The target is a DUF2470 domain-containing protein from Cyanophyceae.

Target sequence: MSEPITTTISDRICKHMNEDHSEAIVLYAKVFGNTPEAETAQMINIDPEGMNLSVQIKGETIPIRVTFDHPLKDAEDAHHTLIDMVKQARKS

Starting nanobody, numbered sequentially along the chain: QVQLVESGGGLVQAGGSLRLSCAASGSLRGVLSMGWYRQAPGKQRELVAAILLFDLIKYADSVKGRFTLSRDNAKNTVYLQMNSLKPEDTAVYYCNVEKPRTYWGQGTQVTVSS

The predicted pose of the binder on its target:
């Protein structure tokens, strides 16, 4: 069963993405956040409309908002959406 | 690169159990999904069970309550515990990993006799 994007689910998603997929977060910032100089990034929270990133460039931290192309229905939608975005950003 | 080797298939009577194993010979760090699909003769390959992002586990409706998906990160191995097997579970079972490329094992045959 998939859960709506509550604050608790947002924290779980961010923890997982920050721990295991940090390279993907940098790509989200670079490609969808139009921040090609991004060096590191963290996912701070996610909601149905988008995600807020903390991005580091040459020692400075800036906030970047990335919006999704559709409102996320639940955590499973977040799974598919984040995977689609990283695949798109890598331009295989 | 990830290489996947399935084992644990075989012939079993209806009502019996089997445990499938999928050993990965490559890092599973950062995988997007991992799990099992199956294909019966004349049918399309269908999802059986998968571990998705954020520890979400999805099961096909036909196997819920009977099959349990788990993994052992120390051994880079995914397990499918199949209980209360039925003849309609007969198929070739394939291990699948997405990272972000899709990797498939060669498949292991499960045959459930009535």

Every structure and binding outcome here is computed rather than measured.

Problem: I only have budget for variants predicted to improve binding. Does L52H+F54N qualify?

Solution: It doesn't; predicted binding goes down, and no reliable pose emerges. In the binder's CDR2, L52 rests on target H79, while F54 lies against target I13, H16, M17, A78, H79 and L82. Polar replacements probably suit this largely hydrophobic patch poorly, though their effects cannot be separated.

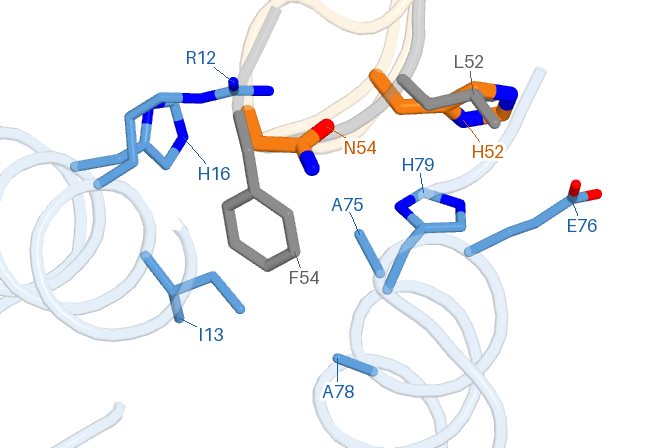
L52H+F54N laid onto the earlier pose near target I13, H16 and H79, with old side chains gray, new ones orange and target residues blue. These views use one predicted model apiece and draw its polar contacts as dashes; only those that persist from model to model count as bonds in the text.

Problem: If L56E were adopted, would it be worth keeping for binding purposes?

Solution: No, modelled binding declines, leaving the pose uncertain. L56 in CDR2 packs against target A75. Glutamate brings a negative charge near target E76, which may be unwelcome.

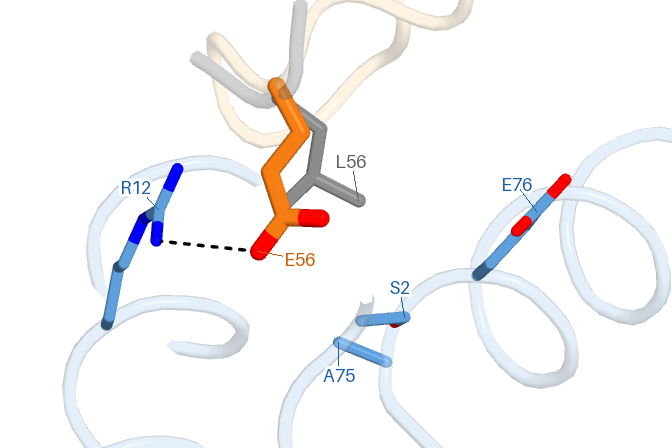
L56E beside target A75 and E76.

Problem: Does P100W weaken the interaction between the binder and the target?

Solution: No, the predicted interaction tightens. Proline in CDR3 only grazes target K87 and R90, whereas tryptophan lies against I83, V86 and R90. Its broad ring apparently outweighs the loss of binder E98's salt bridge to target K87. This variant becomes the current lead.

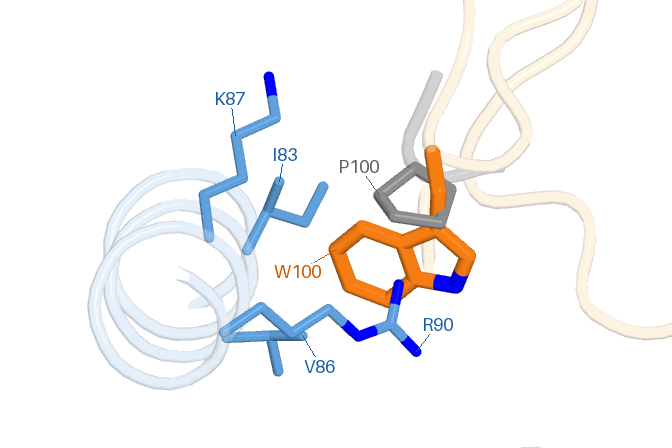
P100W with target I83, V86 and R90.

Problem: Does L53Y earn a place in the budget?

Solution: It doesn't; predicted binding falls sharply, with no trustworthy pose. L53 in CDR2 nestles among target H16, H21, H79 and I83, with a backbone hydrogen bond to H79. A rigid tyrosine ring may be too bulky there.

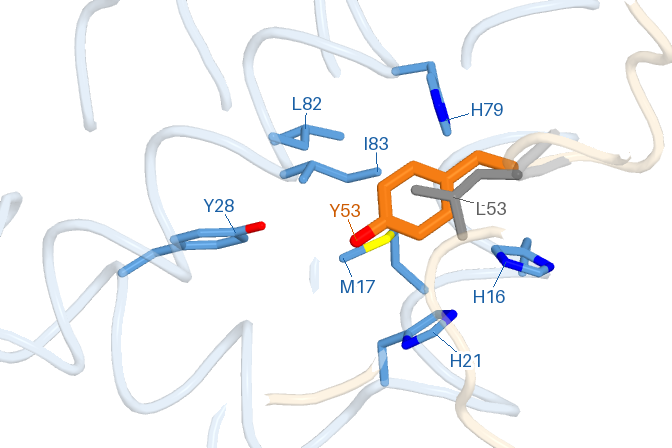
L53Y among target H16, H21, H79 and I83.

Problem: Would G30Y+D55H be worth keeping?

Solution: No, computed binding declines. Before and after, CDR1 position 30 merely brushes target H21, and CDR2 position 55 brushes target H16. Binder E98 even regains its salt bridge, so the contacts don't explain the decline.

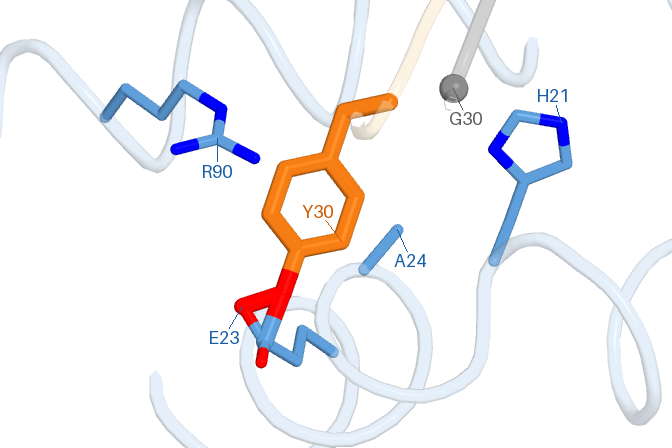
G30Y near target H21 and E23.

Problem: Does K58F weaken the interaction?

Solution: Yes, the predicted interaction is much weaker, and the binder cannot be placed reliably. K58 in CDR2 packs against target E76 and forms a salt bridge with it. Phenylalanine cannot supply that charge pairing, the likely cause.

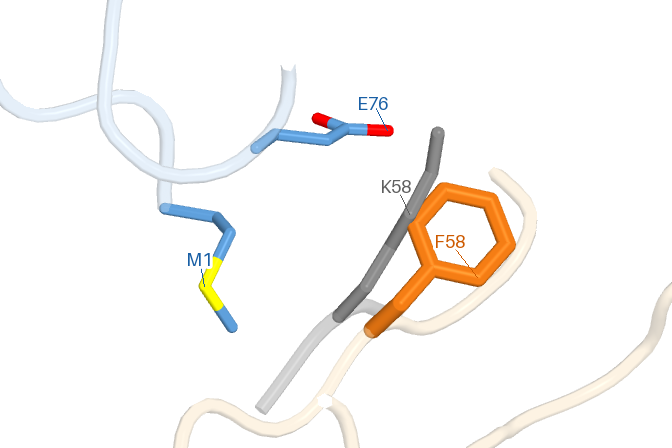
K58F near target E76.

Problem: With budget only for gains, does L53S+F54D qualify?

Solution: It doesn't; modelled binding drops steeply, without a dependable pose. These binder neighbors together cover target I13, H16, M17, H79 and I83. Serine and aspartate offer little nonpolar surface, and burying the acid would probably be costly.

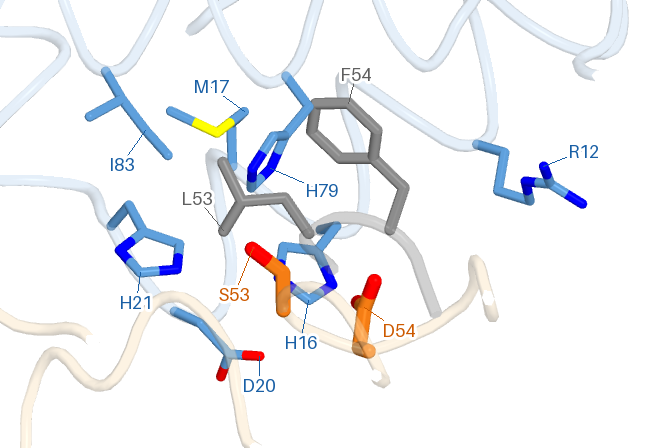
L53S+F54D laid onto the earlier pose near target H16, M17 and H79.

Problem: If L52N+W100V were adopted, would it be worth keeping?

Solution: No, predicted binding declines greatly and the pose is unresolved. Asparagine replaces the leucine on target H79, and valine probably cannot span target I83, V86 and R90 as tryptophan does. Either loss could be responsible.

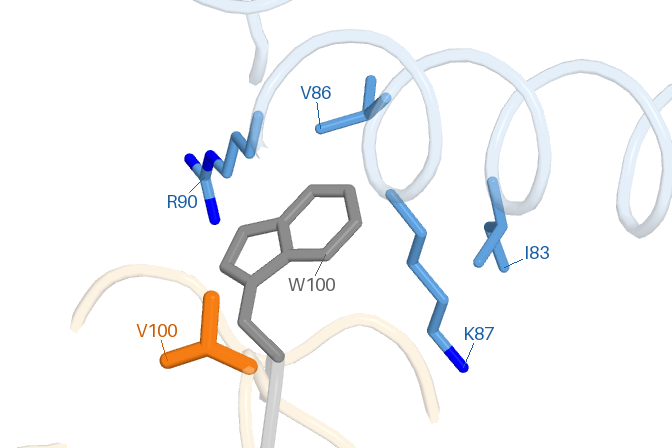
W100V laid onto the earlier pose beside target I83, V86 and R90.

Problem: Does F54L+K58L weaken the interaction?

Solution: Yes, the computed interaction weakens severely, with no credible pose. Leucine keeps binder position 54 hydrophobic, but at 58 it removes the charge facing target E76. Given K58F, that loss may suffice, so F54L cannot be judged alone.

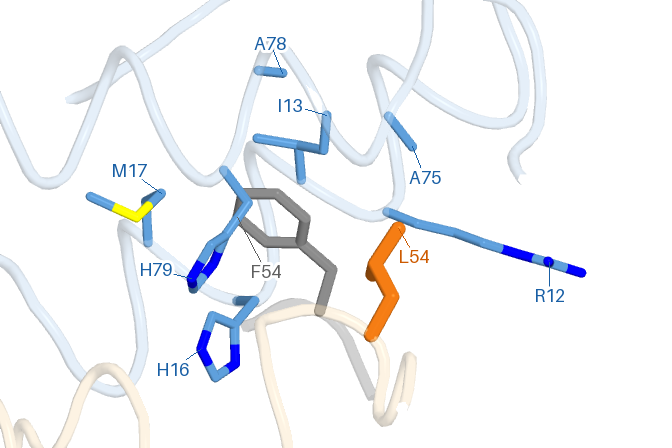
F54L with target I13, H16, M17 and H79.

Problem: Does L32S+F54Y qualify for the budget?

Solution: It doesn't; predicted binding is flat. Serine in CDR1 still touches target I83. Tyrosine gains backbone-mediated hydrogen bonds with target R12, H16, A75 and H79, and binder D55 gains one with R12. However, position 54 stops packing on target M17, A78 and L82, and binder W100 leaves target V86. Gains and losses seem to cancel, and the current lead stays.

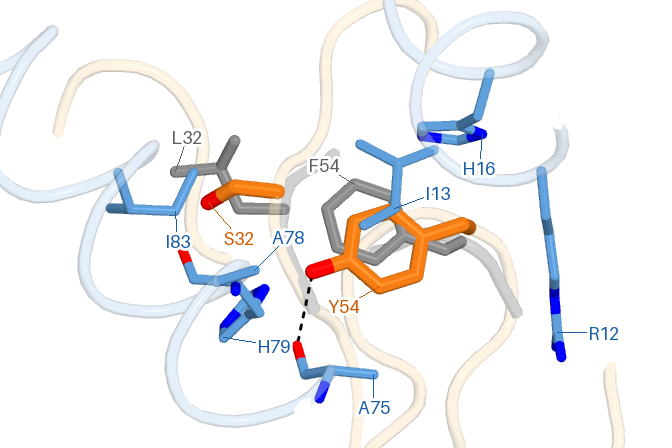
L32S+F54Y with target R12, H16, H79 and I83.

Problem: Would G30S+K58Y be worth keeping for binding?

Solution: No, modelled binding declines sharply, and no convincing pose is found. Binder G30 hardly reaches target H21, so suspicion falls on again losing the salt bridge to target E76, although serine could contribute.

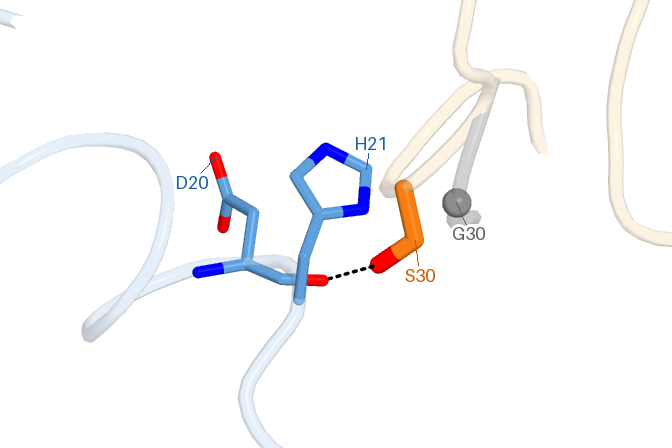
G30S near target D20 and H21.

Problem: Does L32W+L53M weaken the interaction?

Solution: No, the predicted interaction tightens. Where binder L32 meets only target I83, tryptophan also reaches M17, H21, A24 and V86. Flexible methionine keeps L53's contacts and adds target M17. Binder E98 recovers its bridge to target K87, and binder W100 reaches target E23. Broader packing plausibly explains the gain, and both mutations join the current lead.

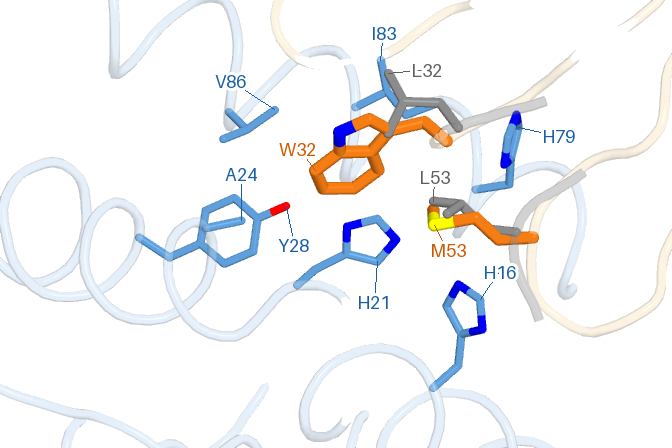
L32W+L53M among target H21, A24, H79, I83 and V86.

Problem: Does F54K qualify on the same budget?

Solution: It doesn't; computed binding plunges, and the pose is doubtful. Lysine replaces the ring lying against target I13, H16, M17, A78 and H79. A positive charge probably fares badly on this patch, especially near target R12.

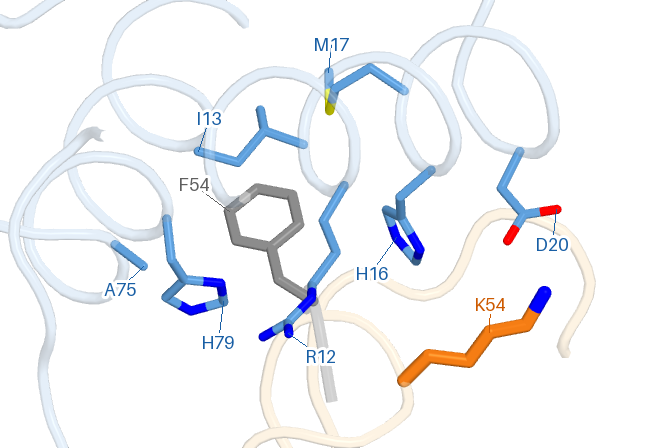
F54K laid onto the earlier pose near target R12, I13 and M17.

Problem: If W32Y were adopted, would it be worth keeping?

Solution: Yes, predicted binding improves, and it enters the current lead. Tyrosine retains target H21, I83 and V86 but gives up M17 and A24. The smaller ring may fit more comfortably, though the contacts alone don't explain the gain.

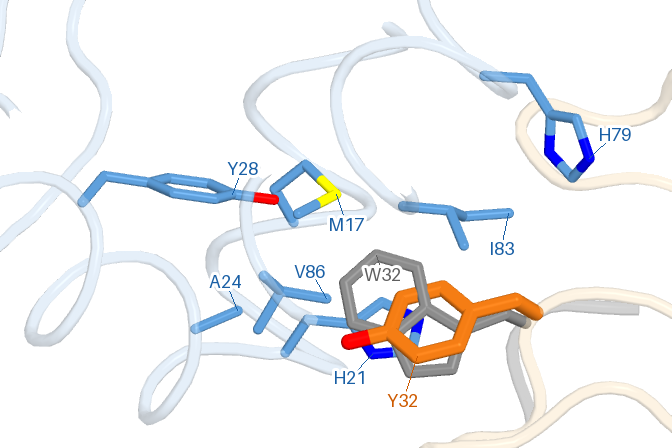
W32Y with target H21, I83 and V86.

Problem: Does L56I weaken the interaction?

Solution: No, the modelled interaction is essentially unaffected. Both isomers pack against target A75 and E76, suggesting that branching matters little here. The current lead keeps leucine.

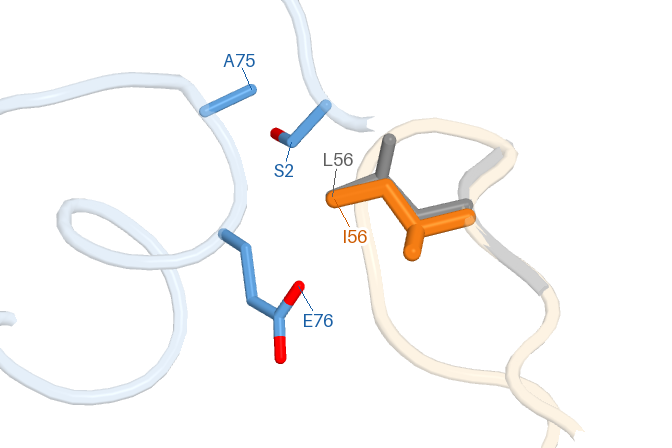
L56I beside target A75 and E76.

Problem: Does F54I+K99G merit the budget?

Solution: It qualifies; predicted binding goes up, and both mutations are carried forward. Isoleucine keeps target I13 and H16, trades M17, A78 and H79 for I9 and R12, and makes a backbone hydrogen bond to R12. Glycine in CDR3 only skims the target, but removes a positive charge near target K87. Binder R29 gains a salt bridge to target E23, while binder Y32 reaches target M17 and hydrogen-bonds to Y28. Binder M53 and L56 shed some packing. The interface seems to resettle, and neither mutation can claim the gain alone.

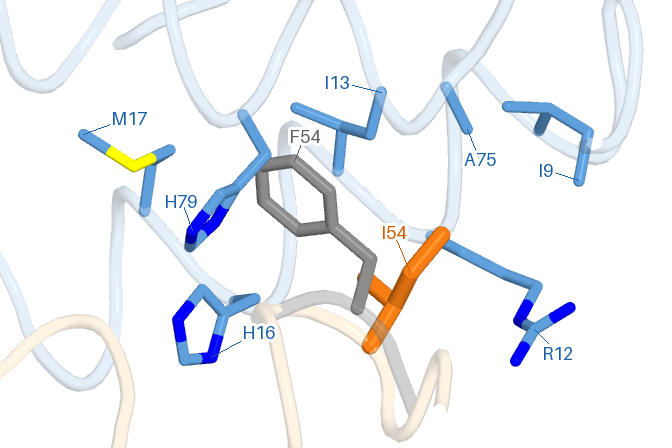
F54I with target I9, R12, I13 and H16.

The best design carries L32Y+L53M+F54I+K99G+P100W, has a confidently modelled interface, and is predicted to bind far better than the start.

Final sequence: QVQLVESGGGLVQAGGSLRLSCAASGSLRGVYSMGWYRQAPGKQRELVAAILMIDLIKYADSVKGRFTLSRDNAKNTVYLQMNSLKPEDTAVYYCNVEGWRTYWGQGTQVTVSS

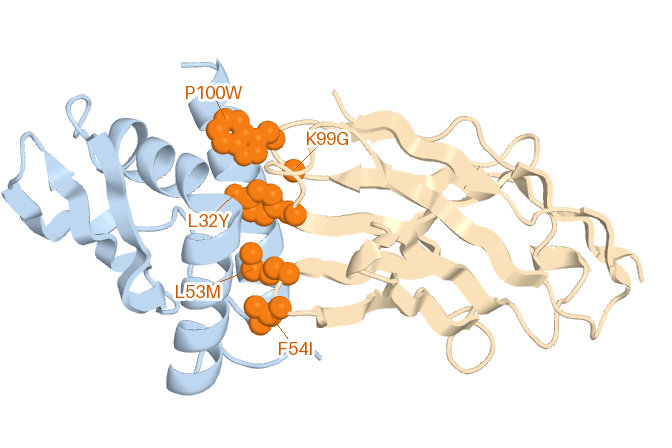
The final complex, with the target pale blue, the binder pale orange and side chains that differ from the start as orange spheres.

The predictions favor broad hydrophobic coverage of the target's helices. Aromatic rings suit binder positions 32 and 100: tyrosine against target M17, H21, I83 and V86, and tryptophan against target L27, V86 and R90. In CDR2, they favor a flexible nonpolar chain at 53 against target H16 and H79, and an uncharged, largely hydrophobic residue at 54 against target I13 and H16. Leucine serves at 52, and leucine or isoleucine at 56.

Around this packing, the favored design pairs binder K58 with target E76, binder R29 with target E23, and binder E98 with target K87. Every variant lacking K58 fares much worse in the predictions. They also argue against tyrosine at 53, charge at 54 and glutamate at 56 and, less certainly because the mutations come in pairs, against polar residues at 52 or 53 and a small side chain at 100.